# Minibinder variants against an archease domain-containing protein

A loop phenylalanine marked one side of the binding site on this archease domain-containing protein from Chloroflexota. The site also took in a helix bearing aromatic and acidic side chains, along with nearby strands.

Target sequence: MNKAGFEELQHTADWALRVWAPDRAELFRQAAMGMNTLMGLKLEGQPIRRVDLQLTAEDDESLLVAFLNEILFYLEIDRIGFEDFPLKLNGNRLDAELWGKPIRSIEKPIKAVTFHNLVVQHSAEGLEARLVFDV

Starting minibinder, 73 residues: MEKEEYARRAWAVVQAEHPELADVEPDLSDLKVSEDRSAGIVFLMKRKYLVVWRVISIDGDDFEFEATLRDLR

Predicted structure:
């Protein structure tokens, strides 16, 4: 049984994702990877740009929404995506060093990550969250 | 132009189209600007809203912006 992962949730008007992990950093990593998978994101070539993220927020839900929407910003505006998410969480601060690659294709773009019913909560695997995307 | 000024101008466009936000101030600490400064985002009202903006034309000192408000609630 995988101690961290993601799965698409069925029967919603918008896309939704369930994410689980043993700790906060892995939860955020799985959320980012799951979001890419839902979009059918394909990247190509070598990294062309390093992006250093430094985010703070009031709680994990706000920090997660900010983190994922930053990733969407780069996809939409700068036309680069990330496939690895080395990050550190210390209290309400997230630091990440991301390496961006050109986008080969996106099957279905996501406009935004929302707060709809978002709660980071404890589970058998440690932590879990449900994300609802605006498409 | 400074990053904050781009965000301020984009916010003015949003306020013109969304009068219910006329008295809302942006939180510039949540500002992100693209590398070429042609576009950016800013989170608003404790991240309940996201503004995405871009420069659509430049004529000397005159900039035209388009901006879109995304409701994250």
């Amino acid at each position: 049984m995988n101690k961290a992962g993601f799965e698409e949730l069925q029967h919603t008007a918008d896309w939704a994702l369930r994410v689980w992990a043993p700790d906060r950093a892995e939860l955020f990593r799985q959320a980012a990877m799951g979001m890419n998978t839902l979009m059918g994101l394909k990247l190509e070539g070598q990294p062309i740009r390093r992006v250093d993220l430094q985010l703070t927020a009031e709680d994990d839900e706000s920090l997660l929404v900010a983190f994922l929407n930053e990733i969407l910003f780069y996809l939409e505006i700068d036309r680069i995506g990330f496939e690895d998410f080395p990050l550190k969480l210390n209290g309400n601060r997230l630091d990440a060093e991301l390496w961006g690659k050109p986008i080969r294709s996106i099957e279905k773009p996501i406009k935004a990550v929302t707060f709809h019913n978002l709660v980071v909560q404890h589970s058998a695997e440690g932590l879990e969250a449900r994300l609802v995307f605006d498409v | 132009m400074e990053k904050e000024e781009y965000a301020r101008r984009a916010w003015a466009v949003v306020q013109a189209e969304h009068p219910e936000l006329a008295d809302v101030e942006p939180d510039l600490s949540d500002l992100k600007v693209s590398e070429d400064r042609s576009a950016g985002i800013v989170f608003l009202m404790k991240r309940k809203y996201l503004v995405v903006w871009r420069v659509i034309s430049i004529d000397g000192d005159d900039f035209e912006f388009e901006a879109t408000l995304r409701d994250l609630r």

That phenylalanine was target Phe115, and the helical face ran from target Ser62 to Asp78. Nothing was measured: every structure and outcome here came from computational prediction.

## D30F

Binder Asp30, in a loop, had no consistent contact with the target. With D30F, the modelled complex seemed far more tightly bound, and the variant became the running best. Phe30 only grazed target Thr56, which hardly explained so large a gain. Shifts elsewhere may have contributed, including a new backbone hydrogen bond between binder Glu35 and target Asp78.

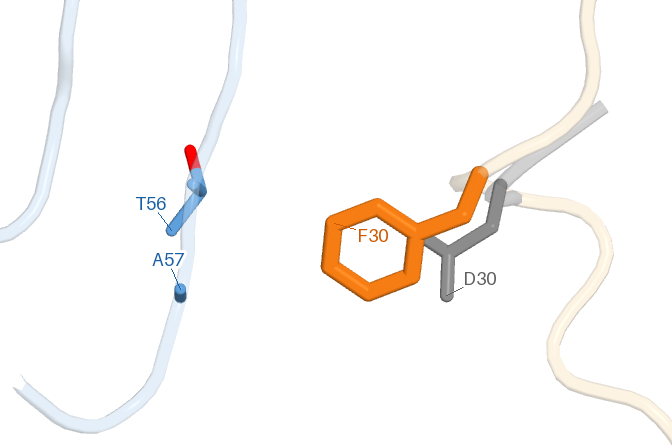
D30F, with the old side chain in gray, the new one in orange, and target Thr56 and Ala57 in blue. In every panel, a dashed line is a polar contact in that particular model; the text follows the consensus of the predictions, so the two can differ.

## K46Y/K48M/L72E

Binder loop residue Lys46 brushed target Glu58, while Lys48, on strand 3, rested on target Phe115. Binder loop residue Leu72 met Phe115 through both packing and a hydrogen bond between backbones. The predicted affinity conferred by these mutations trailed that of the running best by far, and they were dropped. The binder could no longer be placed reliably, perhaps because a carboxylate at position 72 suited the aromatic ring poorly, though this variant did not isolate it.

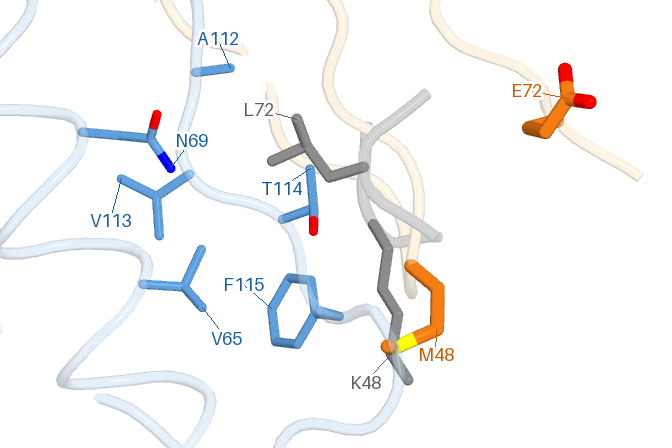
L72E and K48M laid onto the earlier pose, near target Val65, Asn69 and Ala112 to Phe115.

## L31T/K32A/V33L

On binder strand 1, Leu31 made no lasting contact and Val33 skimmed target Phe73. Binder Lys32 lay against target Glu70 and Phe73, forming a salt bridge with Glu70 and a hydrogen bond to Tyr74. The prediction was a better binder, and all three mutations were kept. Ala32 retained the packing without those polar bonds, while Thr31 and Leu33 touched the target only lightly. A small residue may have fitted the helix more easily, but no single mutation could be credited.

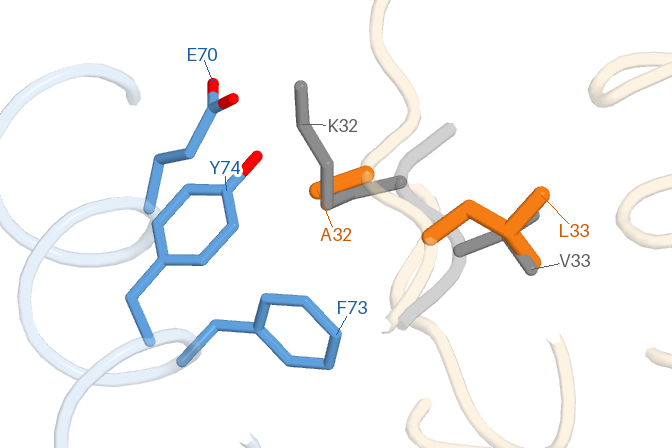
K32A and V33L beside target Glu70, Phe73 and Tyr74.

## L33V/F43R/K48N

Binder Leu33 brushed target Arg49, Phe73 and Tyr74. Binder Phe43, on strand 2, covered target Ala66 and Asn69, and binder Lys48 leaned on target Phe115. The model rated this a much poorer binder than the running best, which stood. Arg43 kept only Ala66, Asn48 scarcely reached Phe115, and binder Met45 left target Ser62. Placing a charge against alanine was one plausible cost.

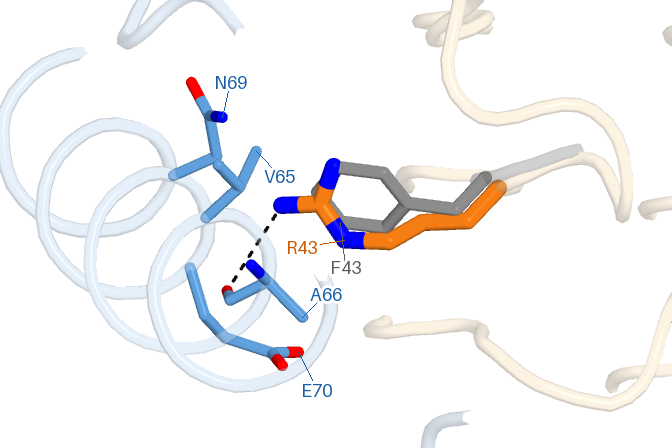
F43R facing target Val65, Ala66, Asn69 and Glu70.

## S34R

Binder loop residue Ser34 lightly touched target Phe73, Ile77 and Asp78. S34R was predicted to destabilize the complex and was not kept. Arg34 packed against Ile77 and formed a salt bridge with Asp78, but neighbouring binder Glu35 lost its hold on target Arg49 and Asp78. The new ion pair apparently displaced more valuable interactions.

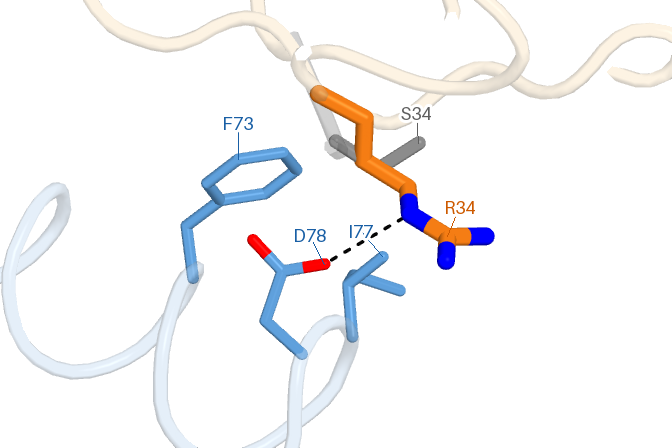
S34R beside target Phe73, Ile77 and Asp78.

## R47V

Binder loop residue Arg47 had no persistent target contact in the running best. R47V was classed as affinity-enhancing in the prediction and carried forward. Val47 made no steady contact either, so the benefit was presumably indirect: binder Ile41 gained packing against target Glu70, and binder Met45 against target Ala66.

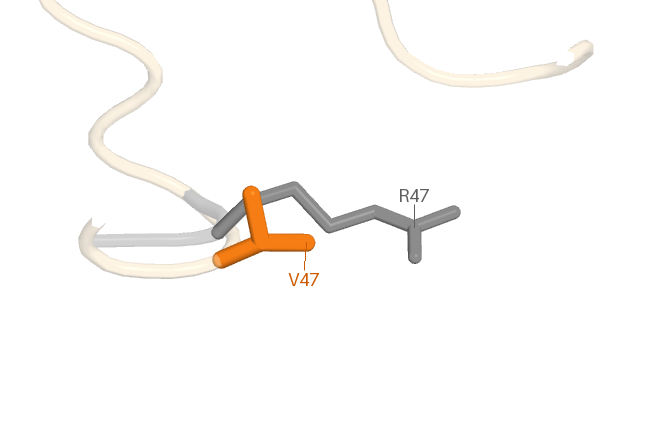
R47V, with no target residue near enough to draw.

## M45K

Binder Met45 reached from a loop to target Ser62, Ala66 and Phe115. With M45K, the computed complex seemed far more loosely bound, so methionine stayed. Lys45 left all three partners for target Glu58, suggesting that this largely nonpolar patch needed an uncharged occupant.

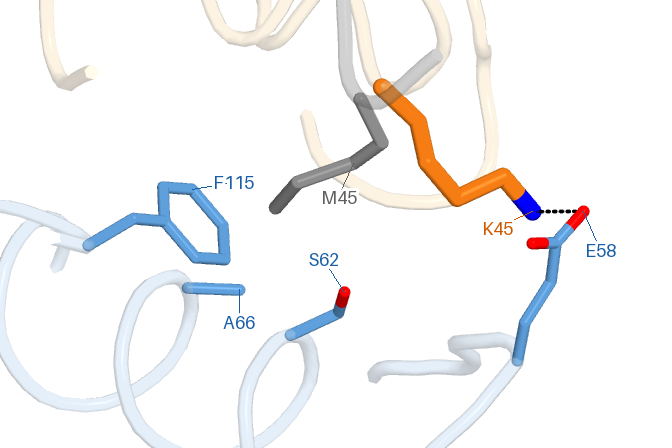
M45K among target Glu58, Ser62, Ala66 and Phe115.

## A39S

Binder Ala39, on strand 2, made glancing contact with target Phe73 and Ile77. The expected affinity with A39S about equalled that of the running best, which was retained. Serine grazed the same residues, so a small polar group seemed tolerable there.

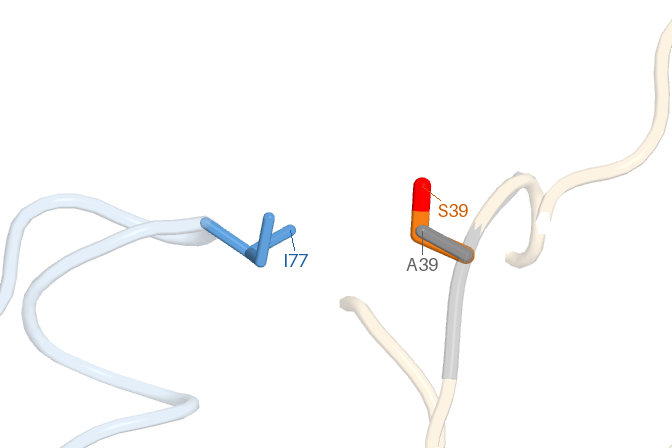
A39S next to target Ile77.

## F43I

Binder Phe43 lay across target Ala66 and Asn69. F43I gave a worse predicted binder and was set aside. Ile43 held only Ala66, and binder Phe30 shifted off target Thr56 and Ala57. The shorter, branched side chain probably covered the helix less well than the ring.

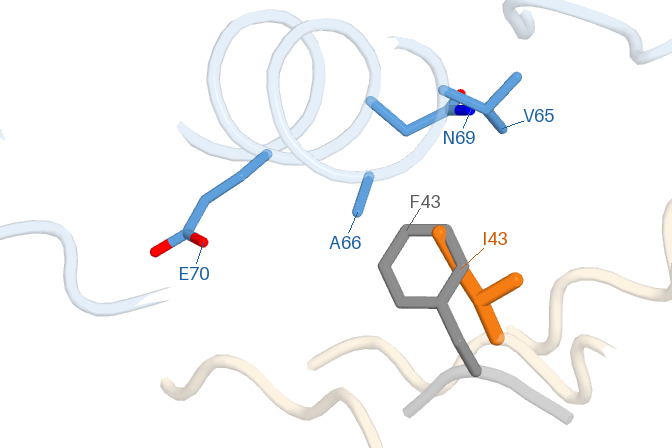
F43I against target Val65, Ala66, Asn69 and Glu70.

## S29L

Binder loop residue Ser29 skimmed the target strand from Gln54 to Thr56. As modelled, S29L was likely a poorer binder than the running best, and serine stayed. Leu29 settled on target Ala57, while binder Phe30 lost both Ala57 and Thr56. The two bulky neighbours may have competed for space.

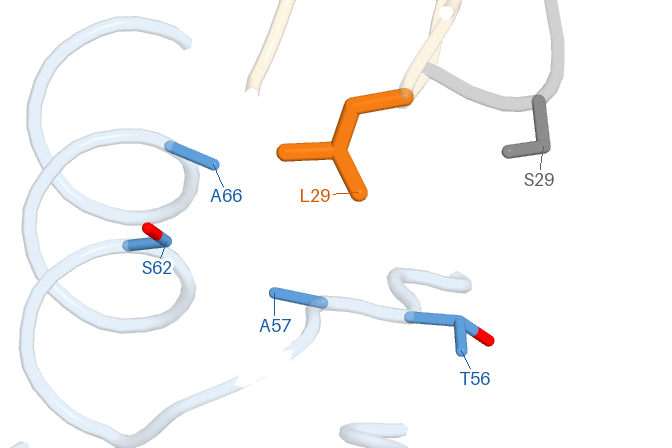
S29L near target Thr56, Ala57, Ser62 and Ala66, with the old binder laid onto the new pose.

## I41Y

Binder Ile41, on strand 2, sat against target Glu70 and Phe73. I41Y destabilized the modelled complex and was dropped. Tyr41 kept both partners and added a hydrogen bond to Glu70, but binder Met45 lost target Ala66 and Phe115. The larger ring may have disturbed packing further along the interface.

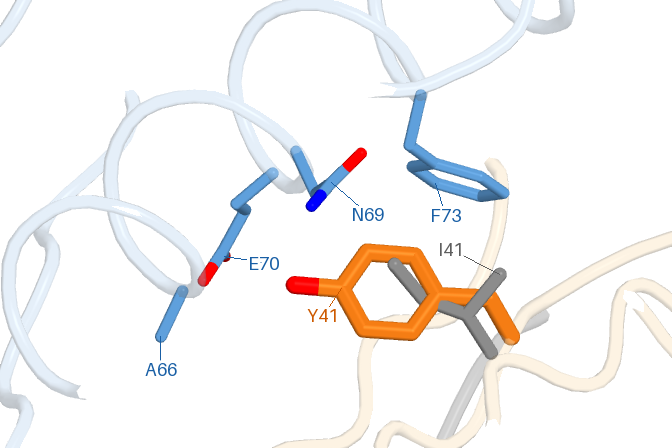
I41Y facing target Ala66, Asn69, Glu70 and Phe73.

## P26L/I41M/W53F

Binder Pro26, in a loop, and Trp53, on strand 3, lacked stable target contacts, while Ile41 touched target Glu70 and Phe73. The combination was computed to be roughly affinity-neutral and was not adopted. Met41 kept both partners and added target Asn69, and the other two positions remained out of contact. A flexible nonpolar chain seemed acceptable at 41, although offsetting effects could not be excluded.

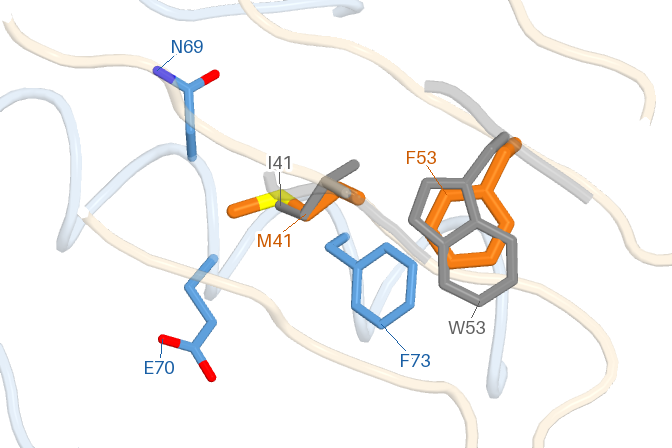
I41M and W53F, with target Asn69, Glu70 and Phe73.

## L72D

Binder Leu72 held target Phe115 through side chain and backbone. With L72D, the predicted complex seemed far more loosely bound, and leucine was retained. No trustworthy pose emerged, as in the variant containing L72E. This single mutation supported the inference that an acid could not replace nonpolar packing beside Phe115.

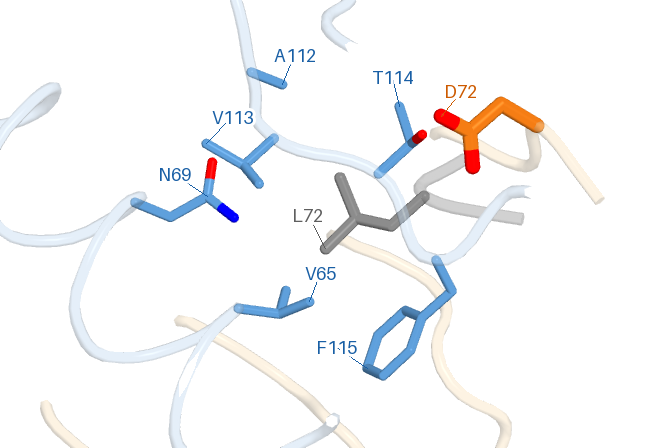
L72D laid onto the earlier pose, near target Val65, Asn69 and Ala112 to Phe115.

## F30L

Binder Phe30 by now contacted target Leu55, Thr56, Ala57 and Ala66. The predicted affinity conferred by F30L exceeded that of the running best, and the mutation was kept. Leu30 touched only Leu55 and Ala66, while binder Ala32 gained packing against target Glu70, and binder Arg70 against target Lys111. Leucine may have preserved the useful hydrophobic contact while letting the binder sit more comfortably.

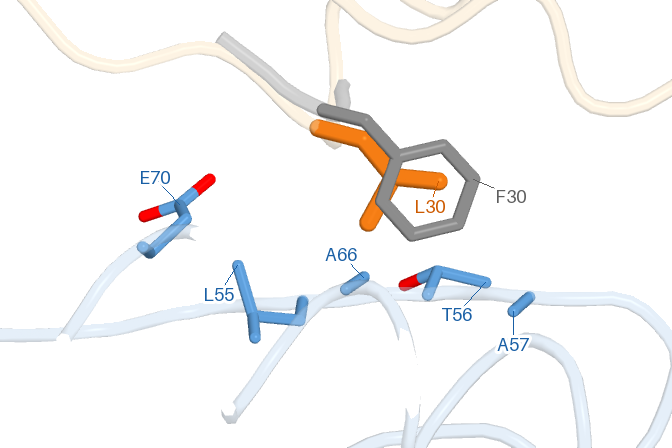
F30L among target Leu55, Thr56, Ala57, Ala66 and Glu70.

## E35D/G40W/M45Y

Binder loop residue Glu35 had a salt bridge to target Arg49 and a backbone hydrogen bond to Asp78. Binder Gly40, on strand 2, grazed target Phe73, and binder Met45 spanned target Ser62, Ala66 and Phe115. The result was a far worse predicted binder, which was discarded. Asp35 and Trp40 matched their predecessors' contacts, but Tyr45 moved to target Glu58. That echoed M45K and made position 45 the likeliest, though unproven, cause.

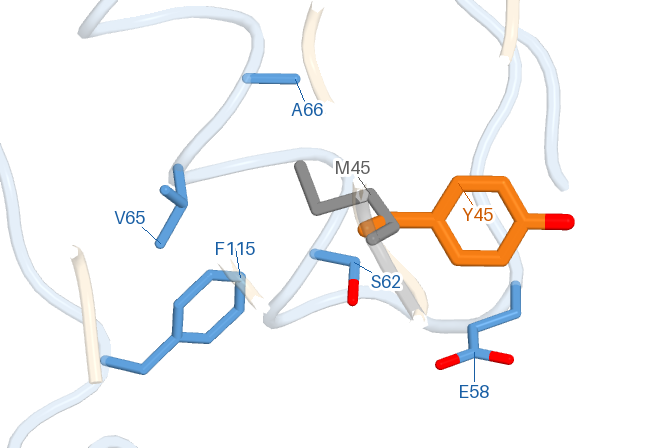
M45Y near target Glu58, Ser62, Val65, Ala66 and Phe115.

## L30R/E35R/M45I

Binder Leu30 rested on target Leu55 and Ala66, binder Glu35 paired with target Arg49, and binder Met45 occupied the patch beside target Phe115. This variant was predicted to bind far more poorly than the running best and was not kept. Arg30 merely brushed target Thr56, Arg35 lost the salt bridge, and Ile45 shifted to target Ala57. Any of these losses could have contributed.

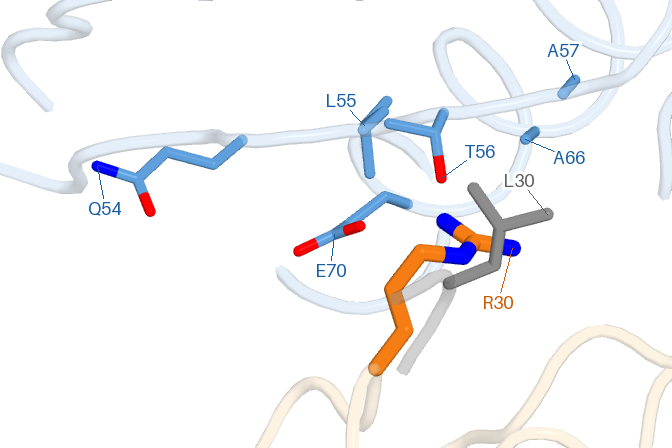
L30R near target Gln54 to Ala57, Ala66 and Glu70.

## D30L/L31T/K32A/V33L/R47V

The best design overall was the F30L variant, which carried these five mutations relative to the start. It was predicted to bind far better than the starting design, with a confidently modelled interface.

Final sequence: MEKEEYARRAWAVVQAEHPELADVEPDLSLTALSEDRSAGIVFLMKVKYLVVWRVISIDGDDFEFEATLRDLR

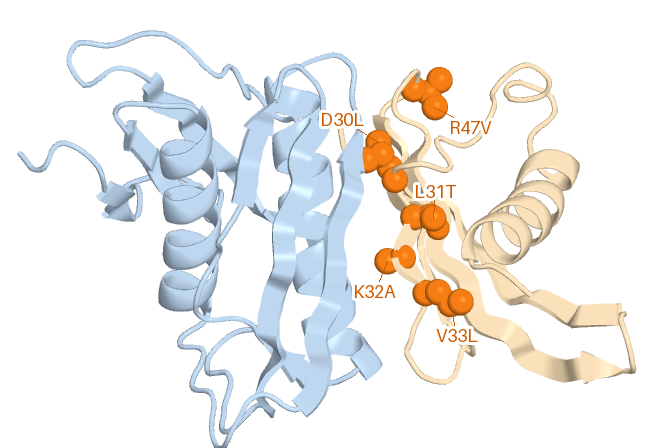
The final complex, with the target in pale blue, the binder in pale orange, and side chains that differ from the start as orange spheres.

## What the predictions favored

The predictions favored nonpolar coverage of target Phe115 and the helix around Ala66. On the binder, that meant leucine at 72, methionine at 45, phenylalanine over isoleucine at 43, and a hydrophobic residue at 30, preferably leucine. Against target Glu70 and Phe73, binder position 41 suited isoleucine, or possibly methionine, and alanine served at 32 within a beneficial triple mutation.

Polar contacts framed this packing in the best model. Binder Glu35 paired with target Arg49, while binder Ser29 and Arg70 hydrogen-bonded to the backbones of target Thr56 and Lys111, respectively.

The predictions disfavored an acid at binder position 72, lysine at 45, leucine at 29, and combinations placing arginine at 30 or 43. They also disfavored arginine at 34 and tyrosine at 41, each of which added a polar bond while established contacts nearby were lost.